Interviewer: The target is an actophorin-like protein from Veneridae, with this sequence: MSSGVKIAEDVKEKYQLVKTGKKNPYVIYKIADDLKNIVVDKLGEEGETFEDFRQHMLAAAESGQGRYAVYDLVKDDASKNKTGDLVFIVWISDDKCGIKQKMLYSSSKDAIKKACVGFKKELQCNDESELTLKELNEKMK

The starting minibinder is: NEIEELEMIIEMLEKMFSALLPIFEKMIEEGASEEELKKARKAMDRIDEKYLEYMKKLKEVNQ

A model of the two together, with the target as the first chain:
């Protein structure tokens, strides 16, 4: 069951830039401080790499927060994913996110997934070692 | 063993938090004072702090 969290108006717009546009390799979403809304945290800029993306996700965990993201493997030459598709990522650090954050991000993912139609695979990451191109490529097989 | 002991403590903290959350939500519905709500939040925050402490220990042991 979803938590009743609402989706901010620009969430779908930014998803479409990643899905169908050519410049933005990823988008990161967060549950806002009010714990009632999912908002865009960061839209990846052209030329950013997976490591740039990874650092943004790790920074969120340093604040004790989870994140959602959509990453386009085709736009990342280092991914080795030649048939690449969009990966929907749920980032909930086991040792940095408390119980409340874990509950919120787990229960709200269906709501954000409804705004992000058309990704090929969903991946949940709970440790920083799982946020790697190796892990993403393994899951796409 | 140490892993099992850590997992038991972590599970206990999760259960404690889960038991307190609906009580806190009921306090809000019933118009509990700001002071009462602050005390309840502090109790839940301490459980989360301990939870994170033990999750880090579990990660260290599993390395």
């Amino acid at each position: 069951m979803s938590s009743g969290v609402k989706i901010a108006e620009d969430v779908k717009e930014k998803y479409q830039l990643v899905k169908t546009g050519k410049k933005n390799p990823y988008v990161i979403y967060k549950i806002a401080d009010d714990l009632k809304n999912i908002v865009v945290d960061k839209l990846g800029e052209e030329g950013e790499t997976f490591e740039d993306f990874r650092q943004h996700m790790l920074a969120a965990a340093e604040s004790g927060q989870g994140r959602y993201a959509v990453y386009d493997l085709v736009k990342d030459d280092a991914s080795k994913n030649k048939t690449g598709d969009l990966v929907f990522i749920v980032w909930i650090s086991d040792d940095k996110c408390g119980i409340k954050q874990k509950m919120l991000y787990s229960s709200s993912k269906d709501a954000i997934k409804k705004a992000c139609v058309g990704f090929k695979k969903e991946l949940q990451c709970n440790d920083e070692s799982e946020l790697t191109l190796k892990e993403l490529n393994e899951k796409m097989k | 063993n140490e892993i099992e002991e850590l997992e038991m403590i972590i599970e206990m903290l999760e259960k404690m938090f889960s038991a307190l959350l609906p009580i806190f939500e009921k306090m809000i519905e019933e118009g509990a004072s700001e002071e009462e709500l602050k005390k309840a939040r502090k109790a839940m925050d301490r459980i989360d702090e301990k939870y994170l402490e033990y999750m880090k220990k579990l990660k260290e042991v599993n390395q």

Every structure and binding outcome here comes from computation rather than measurement.

What happens with L13W+D48Y+K59Y in the binder?

Designer: It is a large predicted loss, so the parent sequence stays. Originally, L13 grazes target I99, D48 lies against target G98 and hydrogen bonds to the I99 backbone, and K59 forms salt bridges with target D95 and D127. The mutant cannot be placed reliably. Bulky aromatics may disrupt those polar contacts, but no single replacement can be blamed.

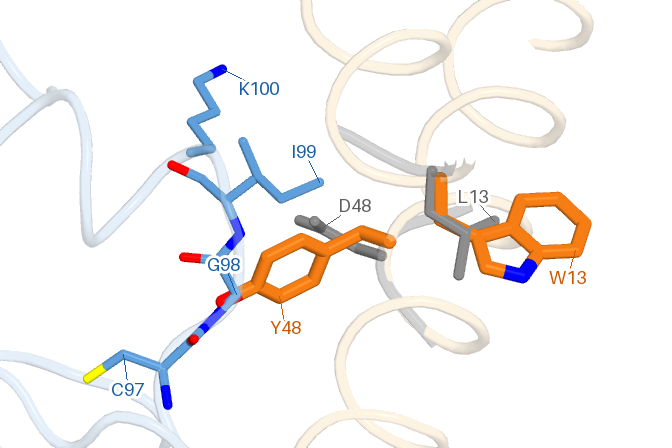
D48Y and L13W on the earlier pose near target G98, I99 and K100, with old side chains gray, new ones orange and target residues blue. The close-ups each come from a single predicted structure, whose polar contacts are dashed; the text follows the consensus of the predictions, so the two can differ.

Interviewer: What about K56N?

Designer: That is expected to hurt, and is dropped. K56, on the binder's second helix, rests against target D95, while asparagine leaves the binding pose uncertain. A long, positive side chain may suit that acidic neighbor in this arrangement.

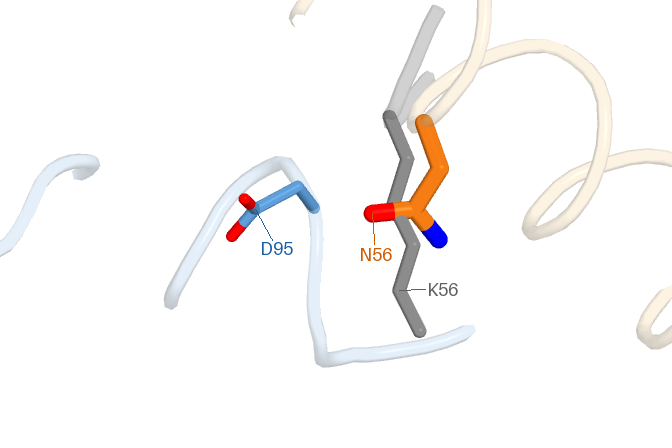
K56N beside target D95.

Interviewer: And I47M, on the same helix?

Designer: A predicted loss, so isoleucine stays. It only brushes target I99, yet the methionine mutant has no dependable pose. So light a contact doesn't explain the result.

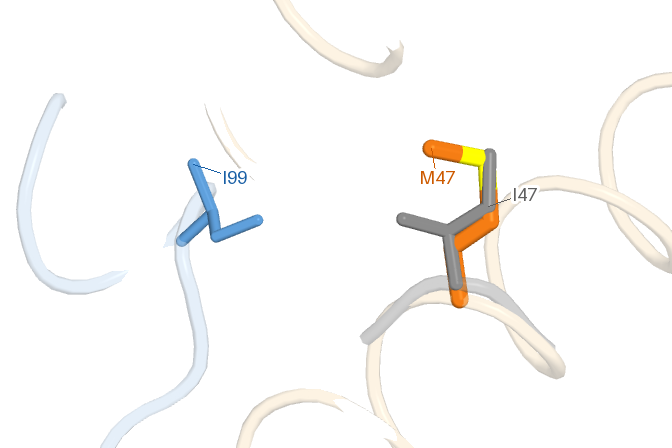
I47M laid onto the earlier pose, near target I99.

Interviewer: How does D48N fare?

Designer: It is expected to hurt badly, and is discarded. D48 hydrogen bonds to the backbone of target I99, where a helix begins, and with asparagine no reliable pose emerges. The side chains are similar in size, which suggests that charge matters: the exposed backbone NH groups at a helix's start favor a carboxylate.

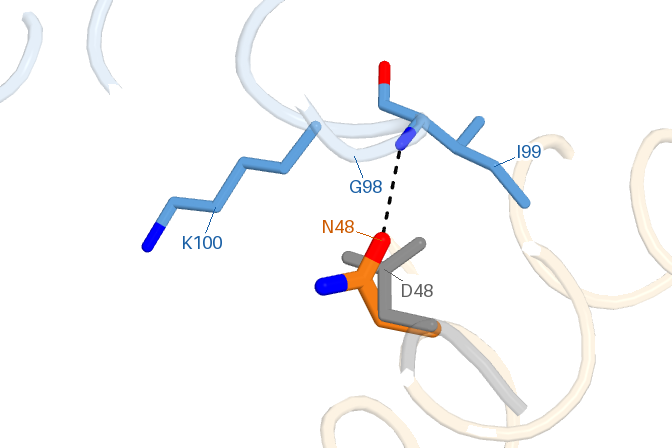
D48N beside target G98, I99 and K100.

Interviewer: What does K59R do?

Designer: It brings a predicted loss, so lysine remains. Arginine keeps the salt bridge to target D95 but loses the one to D127. Binder L52 and M55 also lose touch with target C97 and D94, respectively. Positive charge alone seems insufficient, and the broader arginine tip may fit less well.

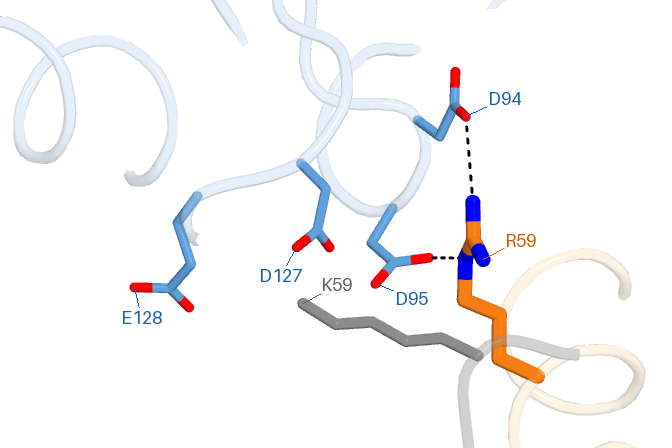
K59R among target D94, D95, D127 and E128.

Interviewer: What about E25Q+I28L+R41I?

Designer: This is a large predicted gain, and becomes the parent sequence. None of the old residues touches the target consistently. Now Q25 meets target S3 and hydrogen bonds to S107, L28 lies against target G4 and K36, and I41 reaches target L35.

The pose shifts, bringing binder S18 to target M103, binder F24 to target L35 and binder E29 to target S2, while binder Y51 and L52 give up some packing. Nonpolar cover around target L35 and new hydrogen bonds plausibly contribute, but the credit belongs to the set.

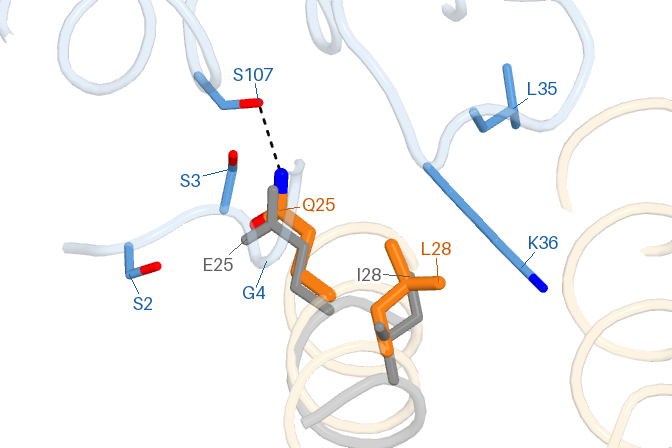
E25Q and I28L near target S3, G4, K36 and S107, with the old binder laid onto the new pose.

Interviewer: And L37I?

Designer: No real change is predicted, and it isn't kept. Leucine skims target K36, whereas isoleucine makes no lasting contact. Binder E34 loses its salt bridge to that lysine as binder L21 gains target L104, perhaps an even trade.

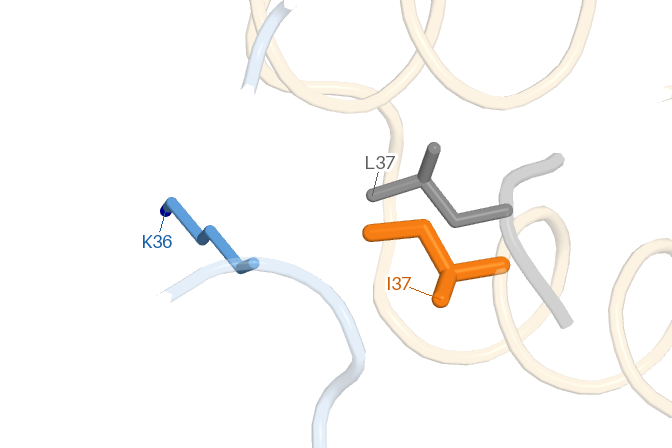
L37I near target K36.

Interviewer: How about S18A, on the first helix?

Designer: It is expected to help, and joins the parent sequence. Both serine and alanine sit against target M103. Alanine probably suits that greasy neighbor better than a hydroxyl does, and it also favors helix formation.

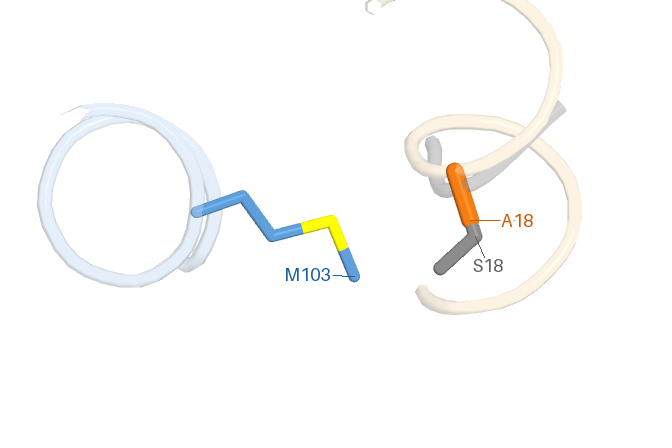
S18A beside target M103.

Interviewer: What comes of K56E?

Designer: The prediction is essentially level, so lysine stays. In this parent sequence, position 56 no longer holds a target contact, and glutamate adds none. That may explain why charge reversal is tolerated here although asparagine is costly in the starting design.

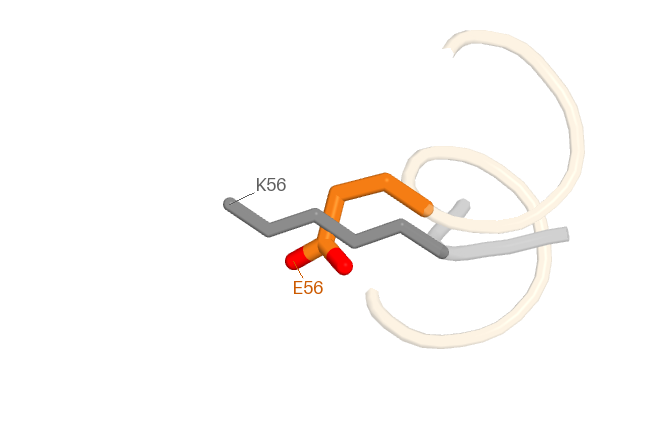
K56E, with no target residue close enough to draw.

Interviewer: And F24E+E29Q+I41A?

Designer: A large predicted loss, and the mutant is set aside. F24 and I41 both lean on target L35, while E29 hydrogen bonds to target S2 and touches G4. Their replacements keep none of this. The pose shifts, detaching binder A18 and Q25 while binder L52 and M55 regain earlier contacts. Stripping the hydrophobic cover from target L35 is a plausible cause, though the replacements aren't separated.

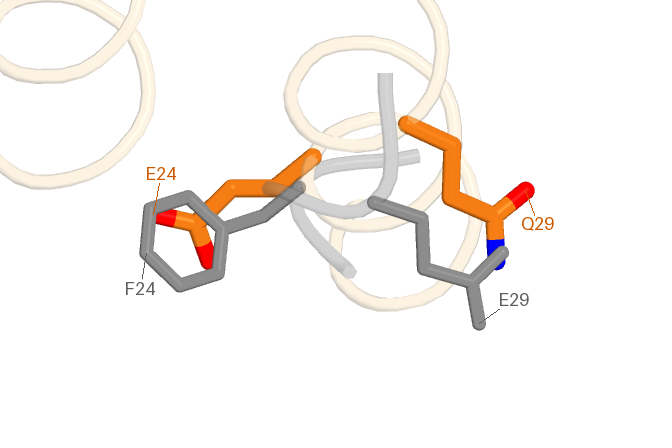
E29Q and F24E, with the old binder laid onto the new pose and no target residue near enough to show.

Interviewer: What does E29R do?

Designer: It is expected to help greatly, and is carried forward. Glutamate hydrogen bonds to target S2 and touches G4. Arginine bonds to the S2 backbone and lies against target M1. Its length and hydrogen bond donors may suit the target's N-terminal segment, where backbone carbonyls offer partners.

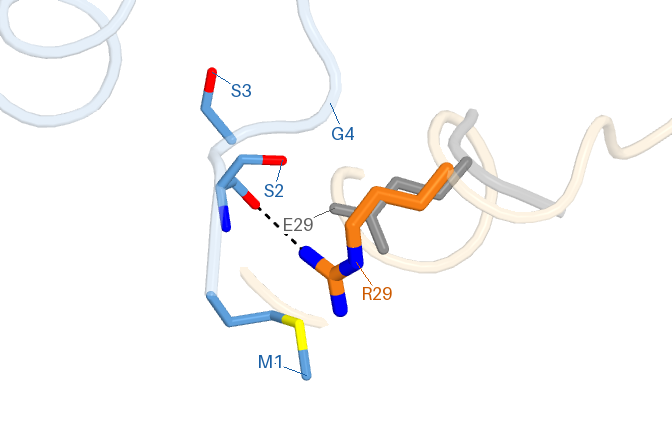
E29R alongside target M1, S2, S3 and G4.

Interviewer: How does L37I fare in this parent sequence?

Designer: It is predicted to be neutral, so leucine remains. Isoleucine now rests on target K36, which leucine only grazes, but the closer contact apparently adds little.

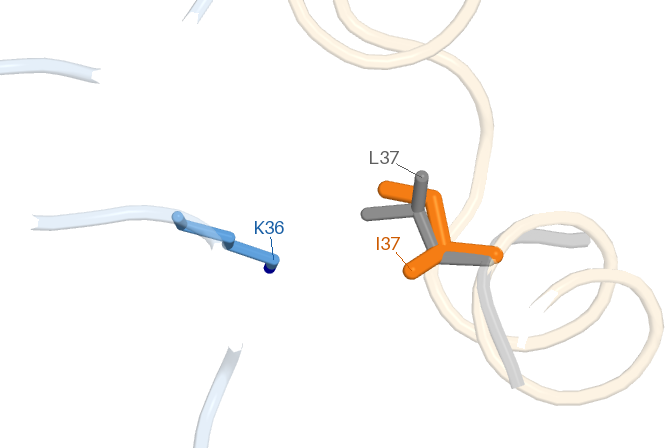
L37I beside target K36.

Interviewer: What about N62K, near the binder's C-terminus?

Designer: No appreciable change is expected, and it is left out. Neither side chain engages the target, so the added charge presumably finds no partner.

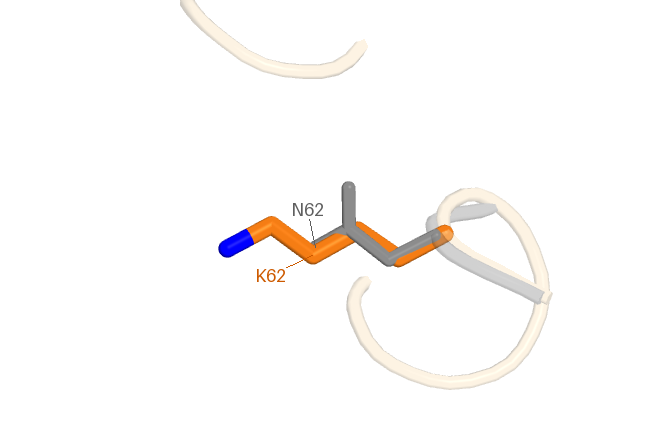
N62K, with no target residue within drawing range.

Interviewer: And E7K?

Designer: Neither a gain nor a loss is predicted, so E7 stays. This position, early in the first helix, lacks a persistent target contact with either charge.

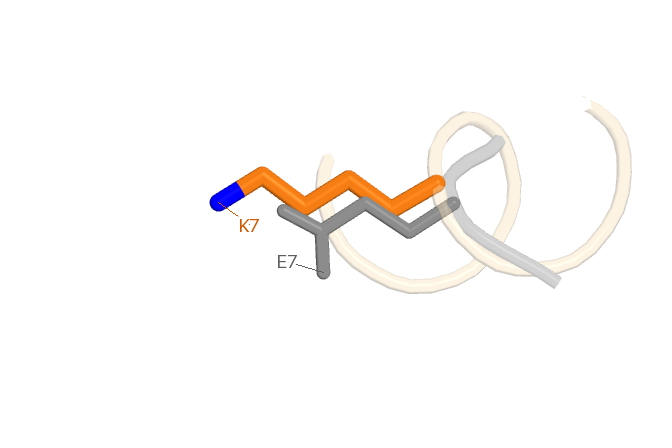
E7K, with no target residue nearby to show.

Interviewer: What happens with K26R?

Designer: The predicted outcome is about the same, and lysine is retained. Although neighboring binder Q25 is in the interface, neither lysine nor arginine at 26 settles against the target.

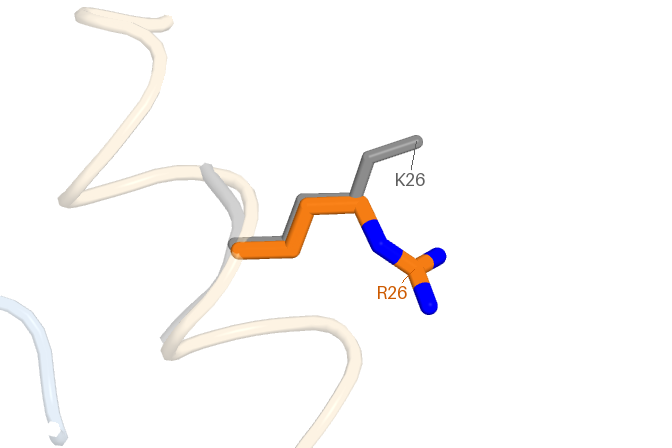
K26R, with no target residue close enough to appear.

Interviewer: How about Y51E?

Designer: That is a large predicted loss, and isn't adopted. Y51 lies over target G98 and I99 and hydrogen bonds to K102, whereas the mutant has no trustworthy pose. Glutamate could in principle pair with that lysine, so the ring's surface and reach are probably what is missed.

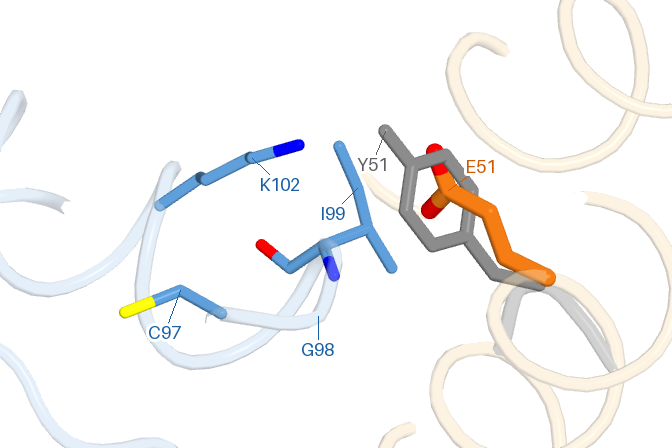
Y51E laid onto the earlier pose, near target G98, I99 and K102.

Interviewer: And F17Y?

Designer: It is expected to hurt substantially, so phenylalanine stays. Both rings contact target I99, K100 and M103. Elsewhere, binder R29 gains target G4, but binder K59 loses its salt bridge to target D95. Burying a hydroxyl in this largely nonpolar patch may be costly, though the ring's contacts alone don't show why.

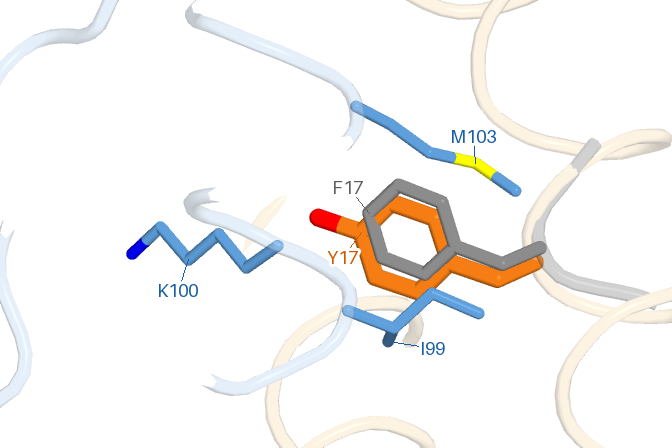
F17Y against target I99, K100 and M103.

Interviewer: What does F24M do?

Designer: It gives a large predicted loss, and is dropped. Methionine still touches target L35, and binder L28 and R29 even add contacts with target L35 and G4, respectively. The contacts don't account for this outcome. Possibly a rigid ring fills the space better than a flexible chain.

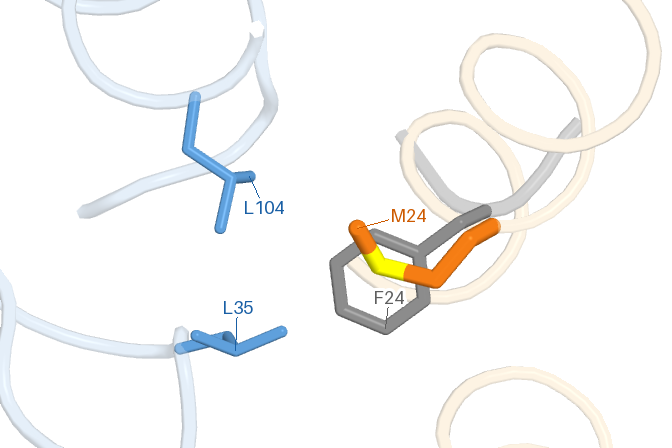
F24M near target L35 and L104.

Interviewer: What about A40V+D45N+N62K?

Designer: Little change is predicted, so the parent sequence stands. Positions 40 and 62 make no sustained target contact before or after. The salt bridge from D45 to target K100 becomes a hydrogen bond from N45, suggesting that a neutral polar partner can serve there.

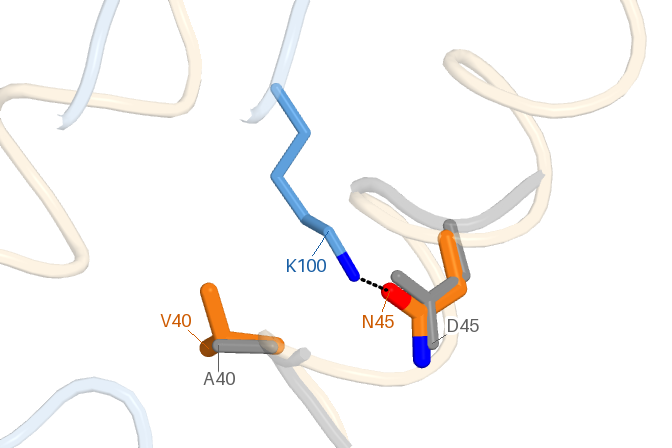
D45N and A40V, with target K100.

Interviewer: Which design comes out best overall?

Designer: The one carrying S18A+E25Q+I28L+E29R+R41I, a large predicted gain over the start, with a confidently modelled interface. Its sequence is: NEIEELEMIIEMLEKMFAALLPIFQKMLREGASEEELKKAIKAMDRIDEKYLEYMKKLKEVNQ

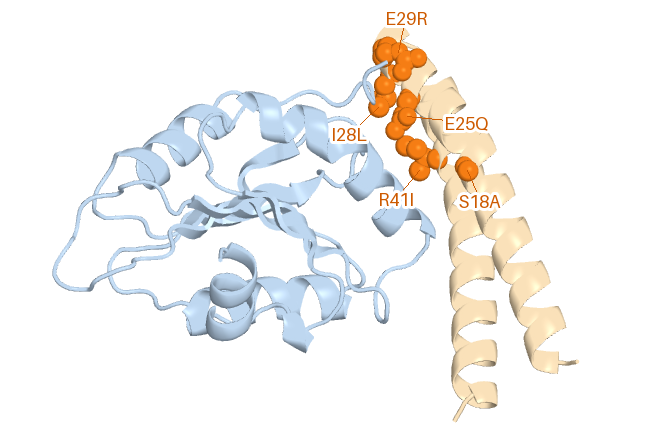
The whole final complex, with the target pale blue, the binder pale orange and side chains that differ from the start as orange spheres.

Interviewer: What does this target want from a binder?

Designer: The predictions favor a nonpolar face on the first helix, with F17, A18 and L21 around target M103, and F17 also covering target I99 and K100. Binder F24 and I41 supply hydrophobic cover for target L35, with binder L28 against target G4 and K36. Long hydrogen bonding side chains extend the interface, Q25 to target S107 and R29 to the target's S2 backbone. Q25, L28 and I41 are supported only as a group.

On the second helix, the predictions favor aspartate at 48 for the backbone of target I99 and K100, tyrosine at 51 for target G98, I99 and K102, and lysine at 59 for target D95.

They disfavor removing the charge at 48, adding a hydroxyl at 17, or losing the rings at 24 and 51. Even the conservative I47M and K59R are expected to hurt in the starting design. Changing charges away from the interface, at binder positions such as 7 and 62, is predicted to offer little.